Mutating a helical minibinder against a thioesterase domain

The target is a thioesterase domain-containing protein from Pseudomonadota, possibly one domain of a longer chain. Its site combines aromatic and aliphatic side chains with several acidic residues. Every structure and binding outcome here comes from computational prediction, and none is measured.

Target sequence: MVASIFDDFPSPSSARLLGWEMKGFDAEARTIEIGFQLDDRFLNPAGTVQGGFLAAMLDDTQGPCLFAASEGTVYAPTIDFHVVCLKPARPGRFTGKGRVVSLGKTIAVTEAELFDEGGSMVARGTFTGRVMEGAMARRGEK

Starting binder, 73 residues in three helices: SSLLEAVKAAIRELAEAALRSGDPAAIREAIDEVIEIYAEVMIHMSDYLSDEEAEELRRYFREILRRLREALQ

Binder helix 2 supplies most of the starting interface, lying against target Phe6, Trp20, Met22, Phe25 and Phe67. Helix 1 meets target Ile5 and Phe9, and helix 3 meets target Glu71. Each candidate mutates the running best, initially the starting binder.

Candidate 1 carries L14D, I31Q, S46V and R69E. Binder Arg69 forms a salt bridge with target Glu71, while the other three only graze the target. It is a far poorer predicted binder, with no reliable placement. Repulsion from target Glu71 may contribute, as may polar replacements that weaken the binder's fold.

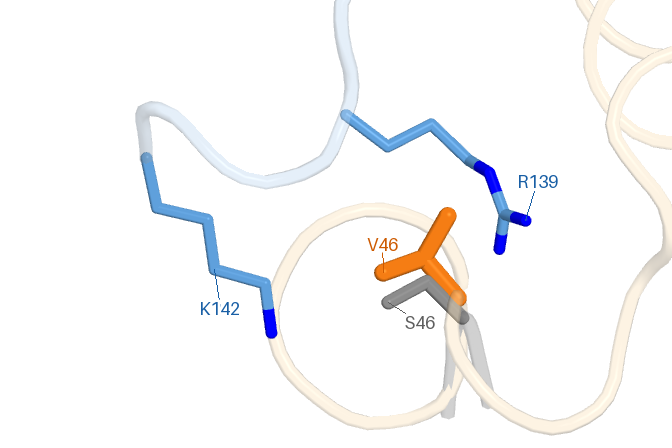
S46V overlaid on the earlier pose near target Arg139 and Lys142, with the old side chain gray, the new one orange and target residues blue. Only one of the repeated predictions is pictured each time, with dashes for its possible hydrogen bonds; the text counts only contacts that most of the models share.

Candidate 2 is I35W alone, where binder Ile35 rests against target Phe25 and Ala68. The mutation is expected to reduce affinity sharply. No convincing complex forms, probably because the indole is too large for this space.

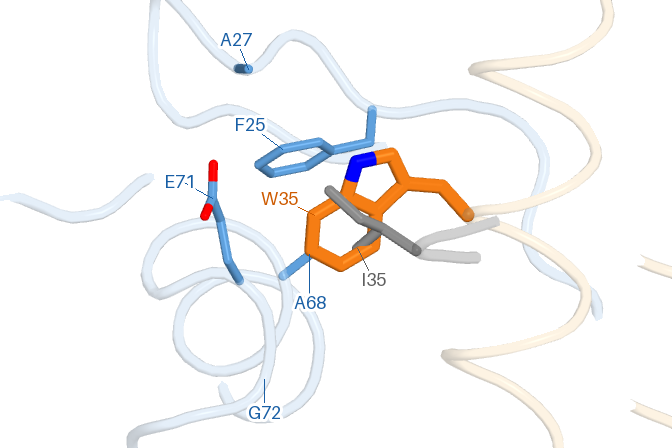
I35W among target Phe25, Ala27, Ala68 and Glu71.

Candidate 3, L65Y, replaces a binder leucine lying against target Glu71. Predicted binding is much poorer, and the docking becomes uncertain. A longer, polar-tipped ring may not fit where leucine does.

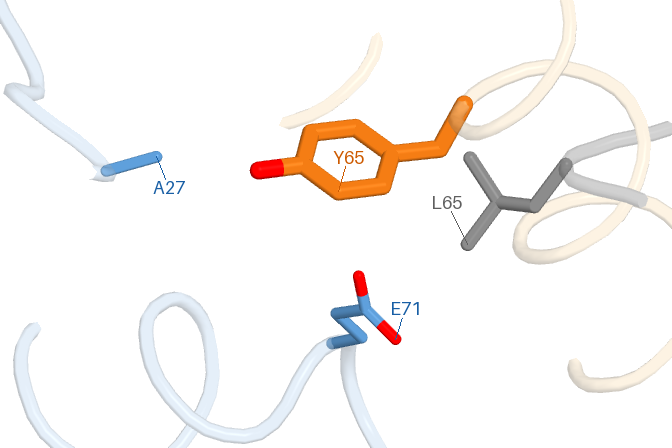
L65Y beside target Ala27 and Glu71.

Candidate 4 combines A10L, E40K, R58E and R62Y. Binder Ala10 touches target Ile5, binder Glu40 touches target Phe6 and Trp20, and the arginines make little contact. A large reduction in affinity is expected. Without a dependable bound structure, the cause cannot be traced to one mutation.

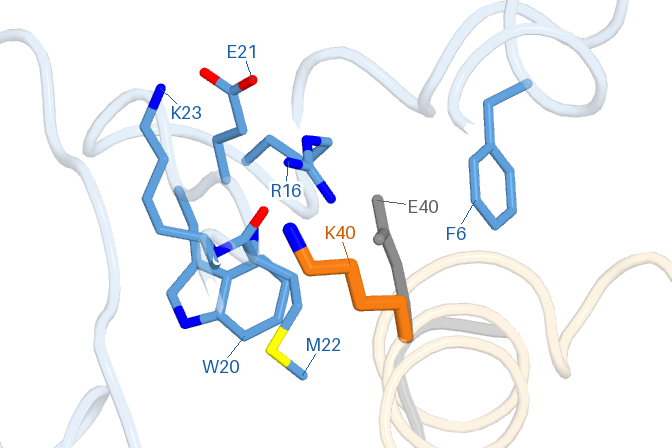
E40K overlaid on the earlier pose near target Phe6, Trp20 and Met22.

Candidate 5 makes E40W, H44Y and Y48L. Binder Glu40 and His44 both contact target Trp20, and binder Tyr48 hydrogen-bonds to the backbone of target Pro10. The result is a much poorer predicted binder with no clear binding mode. Crowding by larger rings and removal of the Tyr48 hydroxyl are plausible causes.

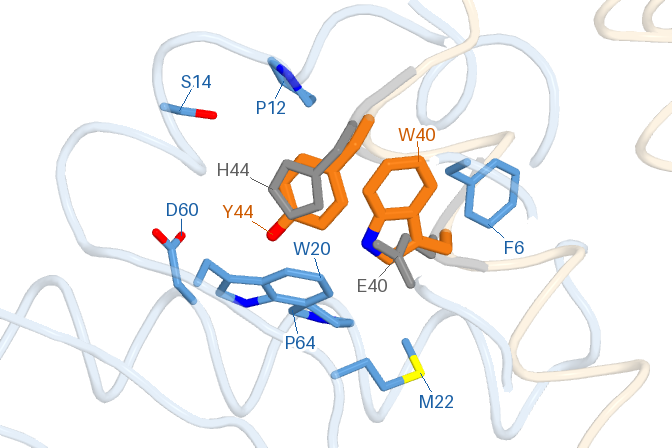
H44Y and E40W near target Phe6, Pro12, Trp20 and Met22.

Candidate 6 brings L3Y, V41G and R58Q. Binder Leu3 meets target Phe9, binder Val41 meets target Phe6, and binder Arg58 has no regular partner. It is a poorer predicted binder. The new tyrosine reaches both phenylalanines, but the glycine nearly loses contact. Glycine probably leaves a gap and loosens the helix.

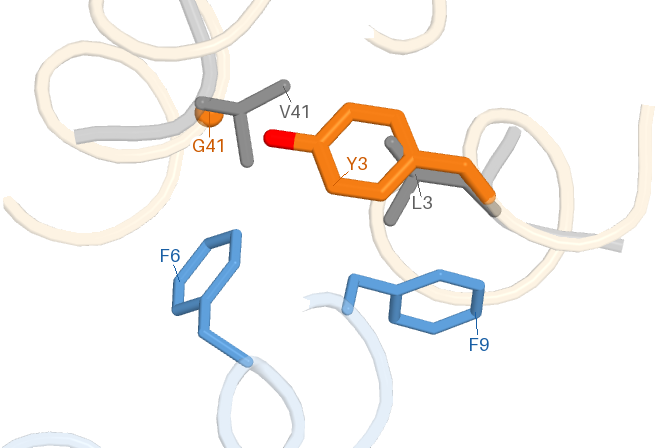
L3Y and V41G beside target Phe6 and Phe9.

Candidate 7 has L3F, A26E, I37V and F61K. Binder Leu3 contacts target Phe9, Ile37 contacts target Val2 and Ile5, and Phe61 contacts target Glu71; binder Ala26 makes no lasting contact. Expected affinity falls steeply, and no trustworthy pose emerges. Lost hydrophobic packing at positions 37 and 61 could be responsible.

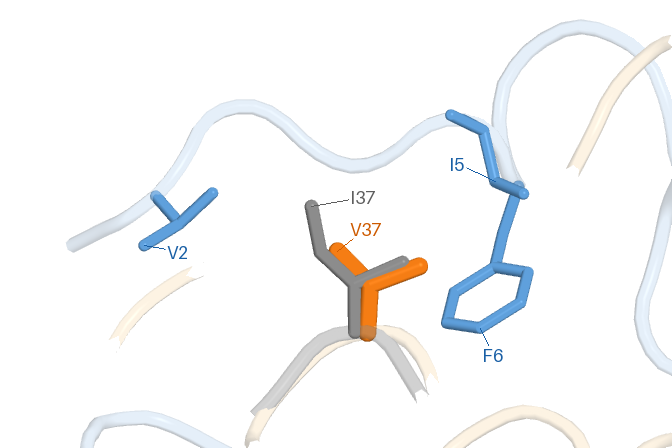
I37V with target Val2, Ile5 and Phe6.

Candidate 8 is D51N, at a binder aspartate that brushes target Arg139. Predicted binding is essentially unchanged. Asparagine keeps that faint contact, suggesting that the charge matters little in this design.

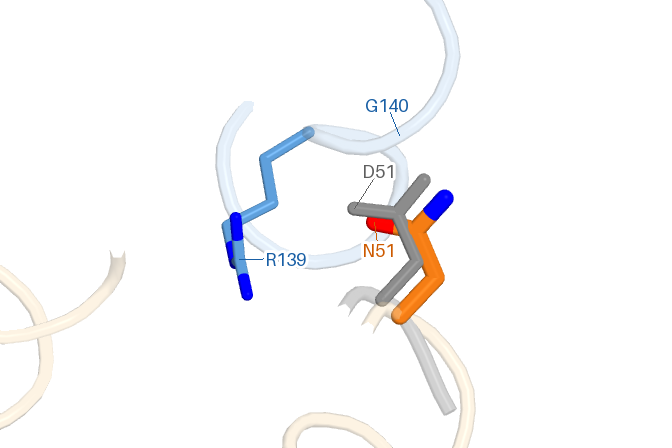
D51N near target Arg139 and Gly140.

Candidate 9 joins S2M, I37F and V41M. Binder Ser2 skims target Phe9, while binder Ile37 and Val41 cover target Val2, Ile5 and Phe6. This is a far poorer predicted binder that cannot be placed reliably. The larger side chains may crowd the target's N-terminal segment.

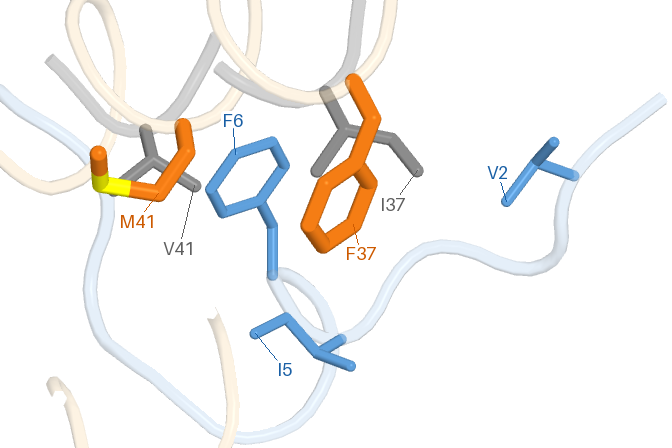
I37F and V41M with target Val2, Ile5 and Phe6.

Candidate 10 is D32S. Binder Asp32 lies against target Phe25 and Asp26, close to the latter's negative charge, and hydrogen-bonds to the backbone of target Ala27. The mutation is expected to enhance affinity greatly, and this becomes the running best. Serine keeps the hydrogen bond but gives up the packing, and binder Glu40 gains contact with target Met22. The likely benefit is relief of repulsion between the aspartates.

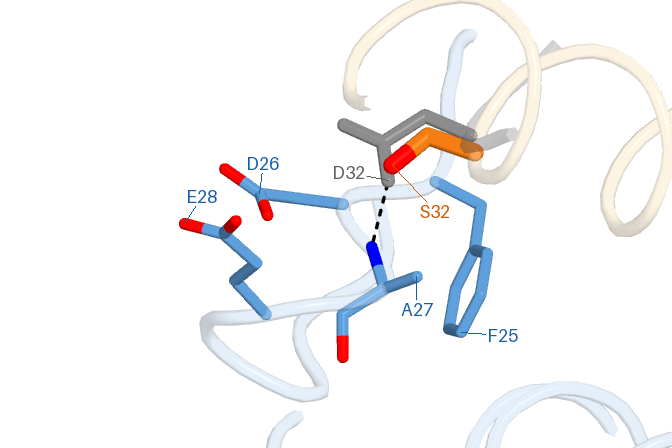
D32S beside target Phe25, Asp26, Ala27 and Glu28.

Candidate 11 adds I37F, M45D and Y48R. The original binder residues touch target Val2, Phe6 and the Pro10 backbone, respectively. Predicted binding is far poorer. None of the replacements holds a steady contact, and binder Ala10 and Val41 let go of target Ile5 and Phe6. Placing charges against this hydrophobic patch probably helps peel it away.

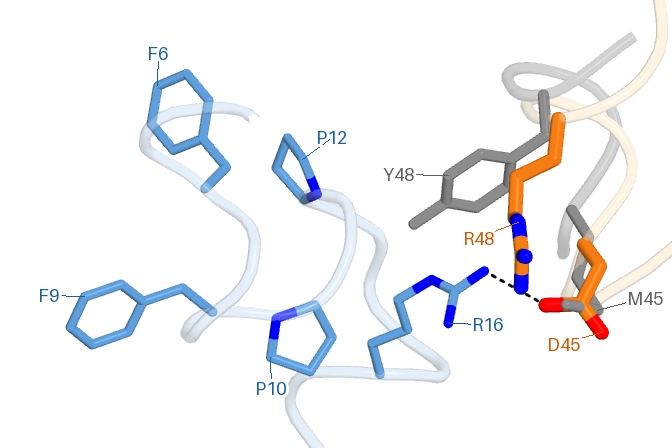
Y48R and M45D near target Phe6, Phe9 and Pro10.

Candidate 12 contains E36K, E40R, F61L and R69L. Both binder glutamates contact target Met22, with Glu36 also bonding to the backbone of target Phe25; binder Phe61 and Arg69 engage target Glu71. The set is expected to reduce affinity severely. No credible complex remains, perhaps because the contacts of two helices are disturbed at once.

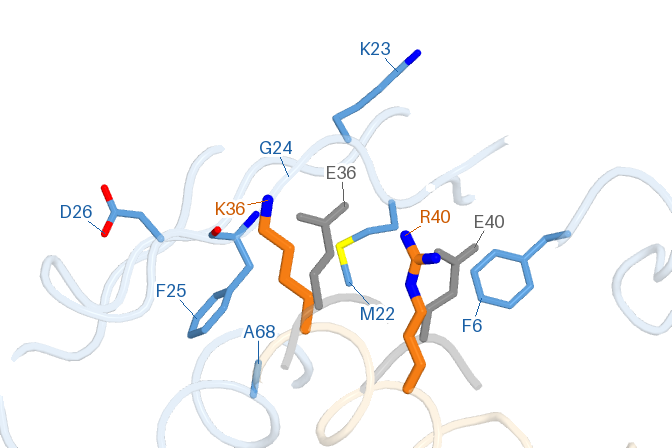
E40R and E36K overlaid on the earlier pose near target Phe6, Met22 and Phe25.

Candidate 13 makes R28K, I37M, F61Y and R62Y. Binder Arg28 pairs with target Glu28, Ile37 meets target Val2, Phe61 meets target Glu71, and Arg62 grazes target Thr73. It is a much poorer predicted binder. Yet lysine keeps the salt bridge, methionine reaches target Met1 and Ile5, and both tyrosines hydrogen-bond to the backbone of target Glu71. Although binder Ala10 loses target Ile5, the contacts do not explain so large a drop.

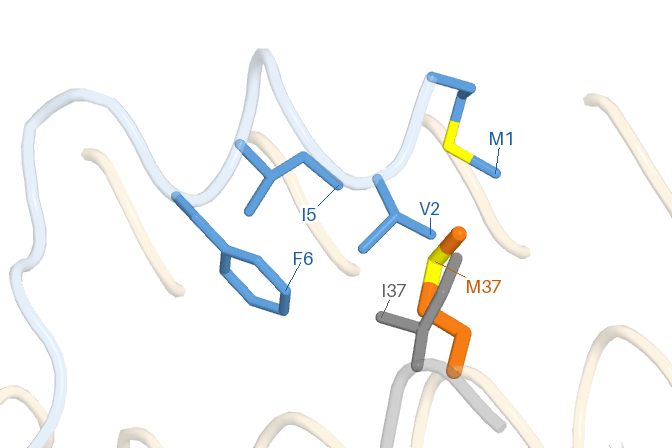
I37M with target Met1, Val2, Ile5 and Phe6.

Candidate 14 introduces V41T, M45F and E55R. Binder Val41 and Met45 both touch target Phe6, and binder Glu55 has no steady partner. It is a better predicted binder, and all three mutations carry forward. Threonine retains target Phe6, phenylalanine spans target Phe6, Phe9 and Ser11, and arginine lies along target Gly140, Glu141 and Lys142. Binder Ala54 and Arg58 also engage that C-terminal tail. Broader aromatic packing, the tail contacts or both could account for the gain.

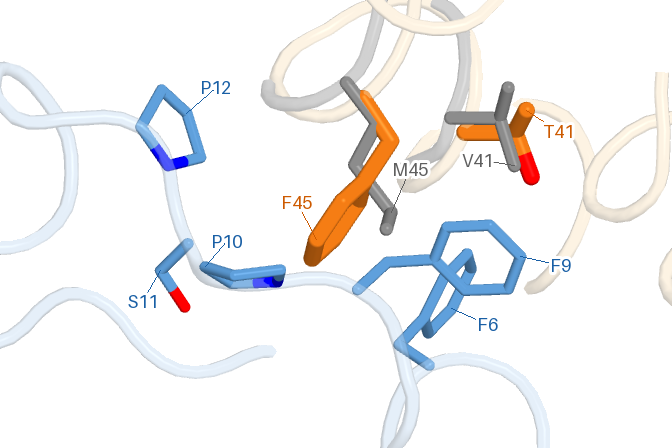
M45F and V41T near target Phe6, Phe9 and Ser11.

Candidate 15 applies A10G, T41I and R58K. Binder Ala10 and Thr41 sit against target Ile5 and Phe6, and binder Arg58 hydrogen-bonds to the backbone of target Gly140. Reduced affinity is expected. Isoleucine keeps its contact, but glycine scarcely reaches target Ile5, lysine loses the hydrogen bond, and a salt bridge from binder Asp51 to target Arg139 disappears. A looser hold on both ends of the target seems likely.

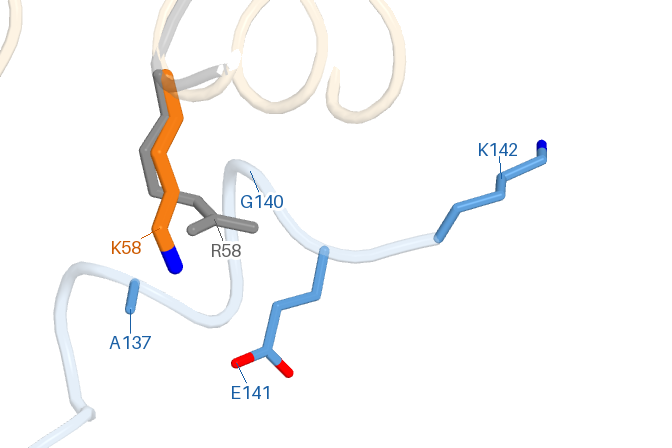
R58K near target Ala137, Gly140 and Glu141.

Candidate 16 is A54S, where binder Ala54 leans on target Arg139. Expected affinity stays about level, and the running best is retained. Serine makes no stable contact, and binder Asp51 and Arg55 lose interactions with the tail, suggesting that these particular contacts contribute little.

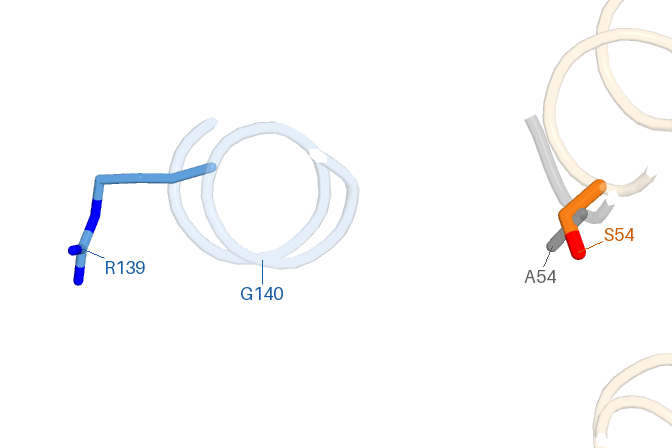
A54S beside target Arg139 and Gly140.

Candidate 17 groups S2L, E40R and I43Y. Binder Ser2 brushes target Phe9, Glu40 contacts target Phe6, Trp20 and Met22, and Ile43 contacts target Pro64 and Phe67. The combination gives a poorer predicted binder. Those contacts persist and tyrosine adds target Gly63, but binder Arg55 and Arg58 lose some tail packing. Extra bulk on helix 2 may shift the binder.

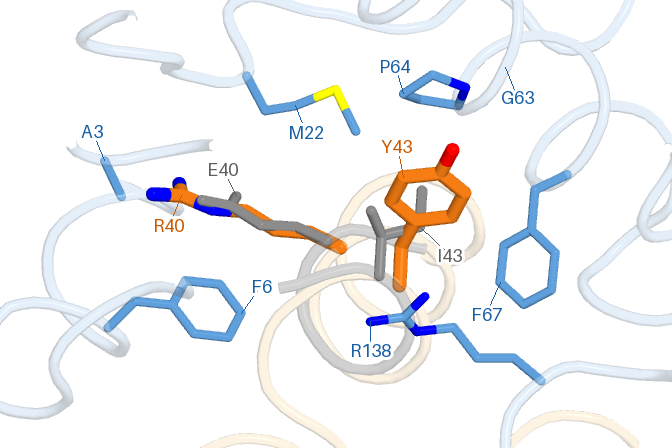
E40R and I43Y among target Phe6, Met22, Pro64 and Phe67.

Candidate 18 carries E29K, E36A, E40Q and D51G. Binder Glu29 has no steady partner, Glu36 lies on target Met22, Gly24 and Phe25, Glu40 on target Phe6, Trp20 and Met22, and Asp51 pairs with target Arg139. The mutations are expected to enhance affinity and join the running best. Lysine stays unengaged, alanine keeps only target Met22, glutamine preserves the glutamate's packing, and glycine forms a backbone-to-backbone hydrogen bond with target Gly140. Removing four acidic side chains plausibly suits this hydrophobic, partly acidic site, though no single mutation can be credited.

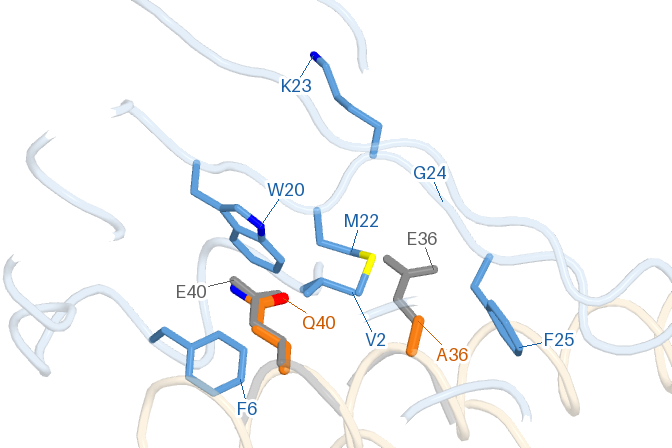
E40Q and E36A near target Phe6, Trp20, Met22 and Phe25.

Candidate 18 is the best design overall and a far better predicted binder than the start, with a confidently modelled interface. It accumulates E29K, D32S, E36A, E40Q, V41T, M45F, D51G and E55R.

Final binder sequence: SSLLEAVKAAIRELAEAALRSGDPAAIRKAISEVIAIYAQTMIHFSDYLSGEEARELRRYFREILRRLREALQ

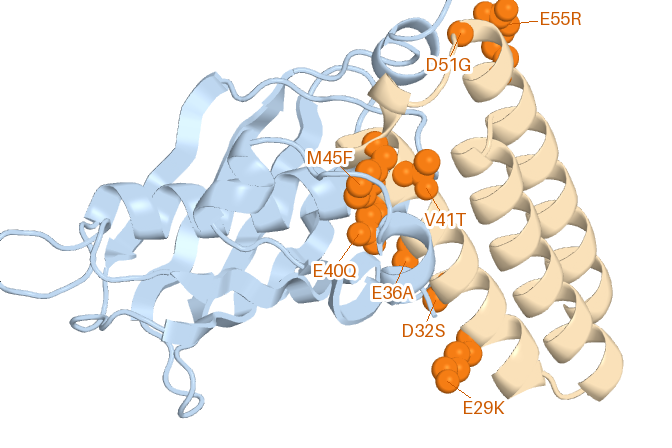
The final complex, with the target pale blue, the binder pale orange and side chains that differ from the start as orange spheres.

The predictions favor a binder whose helix 2 fits the target's hydrophobic surface closely. Binder Ile35, Ala39, Met42 and Ile43 supply nonaromatic packing against target Phe25, Pro64, Phe67 and Ala68, while binder Gln40 and His44 cover target Trp20. Target Ile5, Phe6 and Phe9 are well served by binder Leu3, Ala10 and Ile37, a small branched residue at 41, and aromatics at 45 and 48. At the edge, the clearest preference is for a small, neutral hydrogen-bonding residue at binder position 32, beside target Asp26. Binder Arg28 and Arg69 complement target Glu28 and Glu71, with binder Phe61 and Leu65 packed against the latter, and binder Gly51, Arg55 and Arg58 meet the target's tail.

The predictions disfavor aspartate at binder position 32, tryptophan at 35 and tyrosine at 65. With less certainty, since the mutations come in groups, they also argue against replacing binder Ile37, Phe61 or Arg69, and against glycine at 10 or 41, large or positive residues at 40, and charges at 45 or 48. Additional contacts alone do not ensure better predicted binding.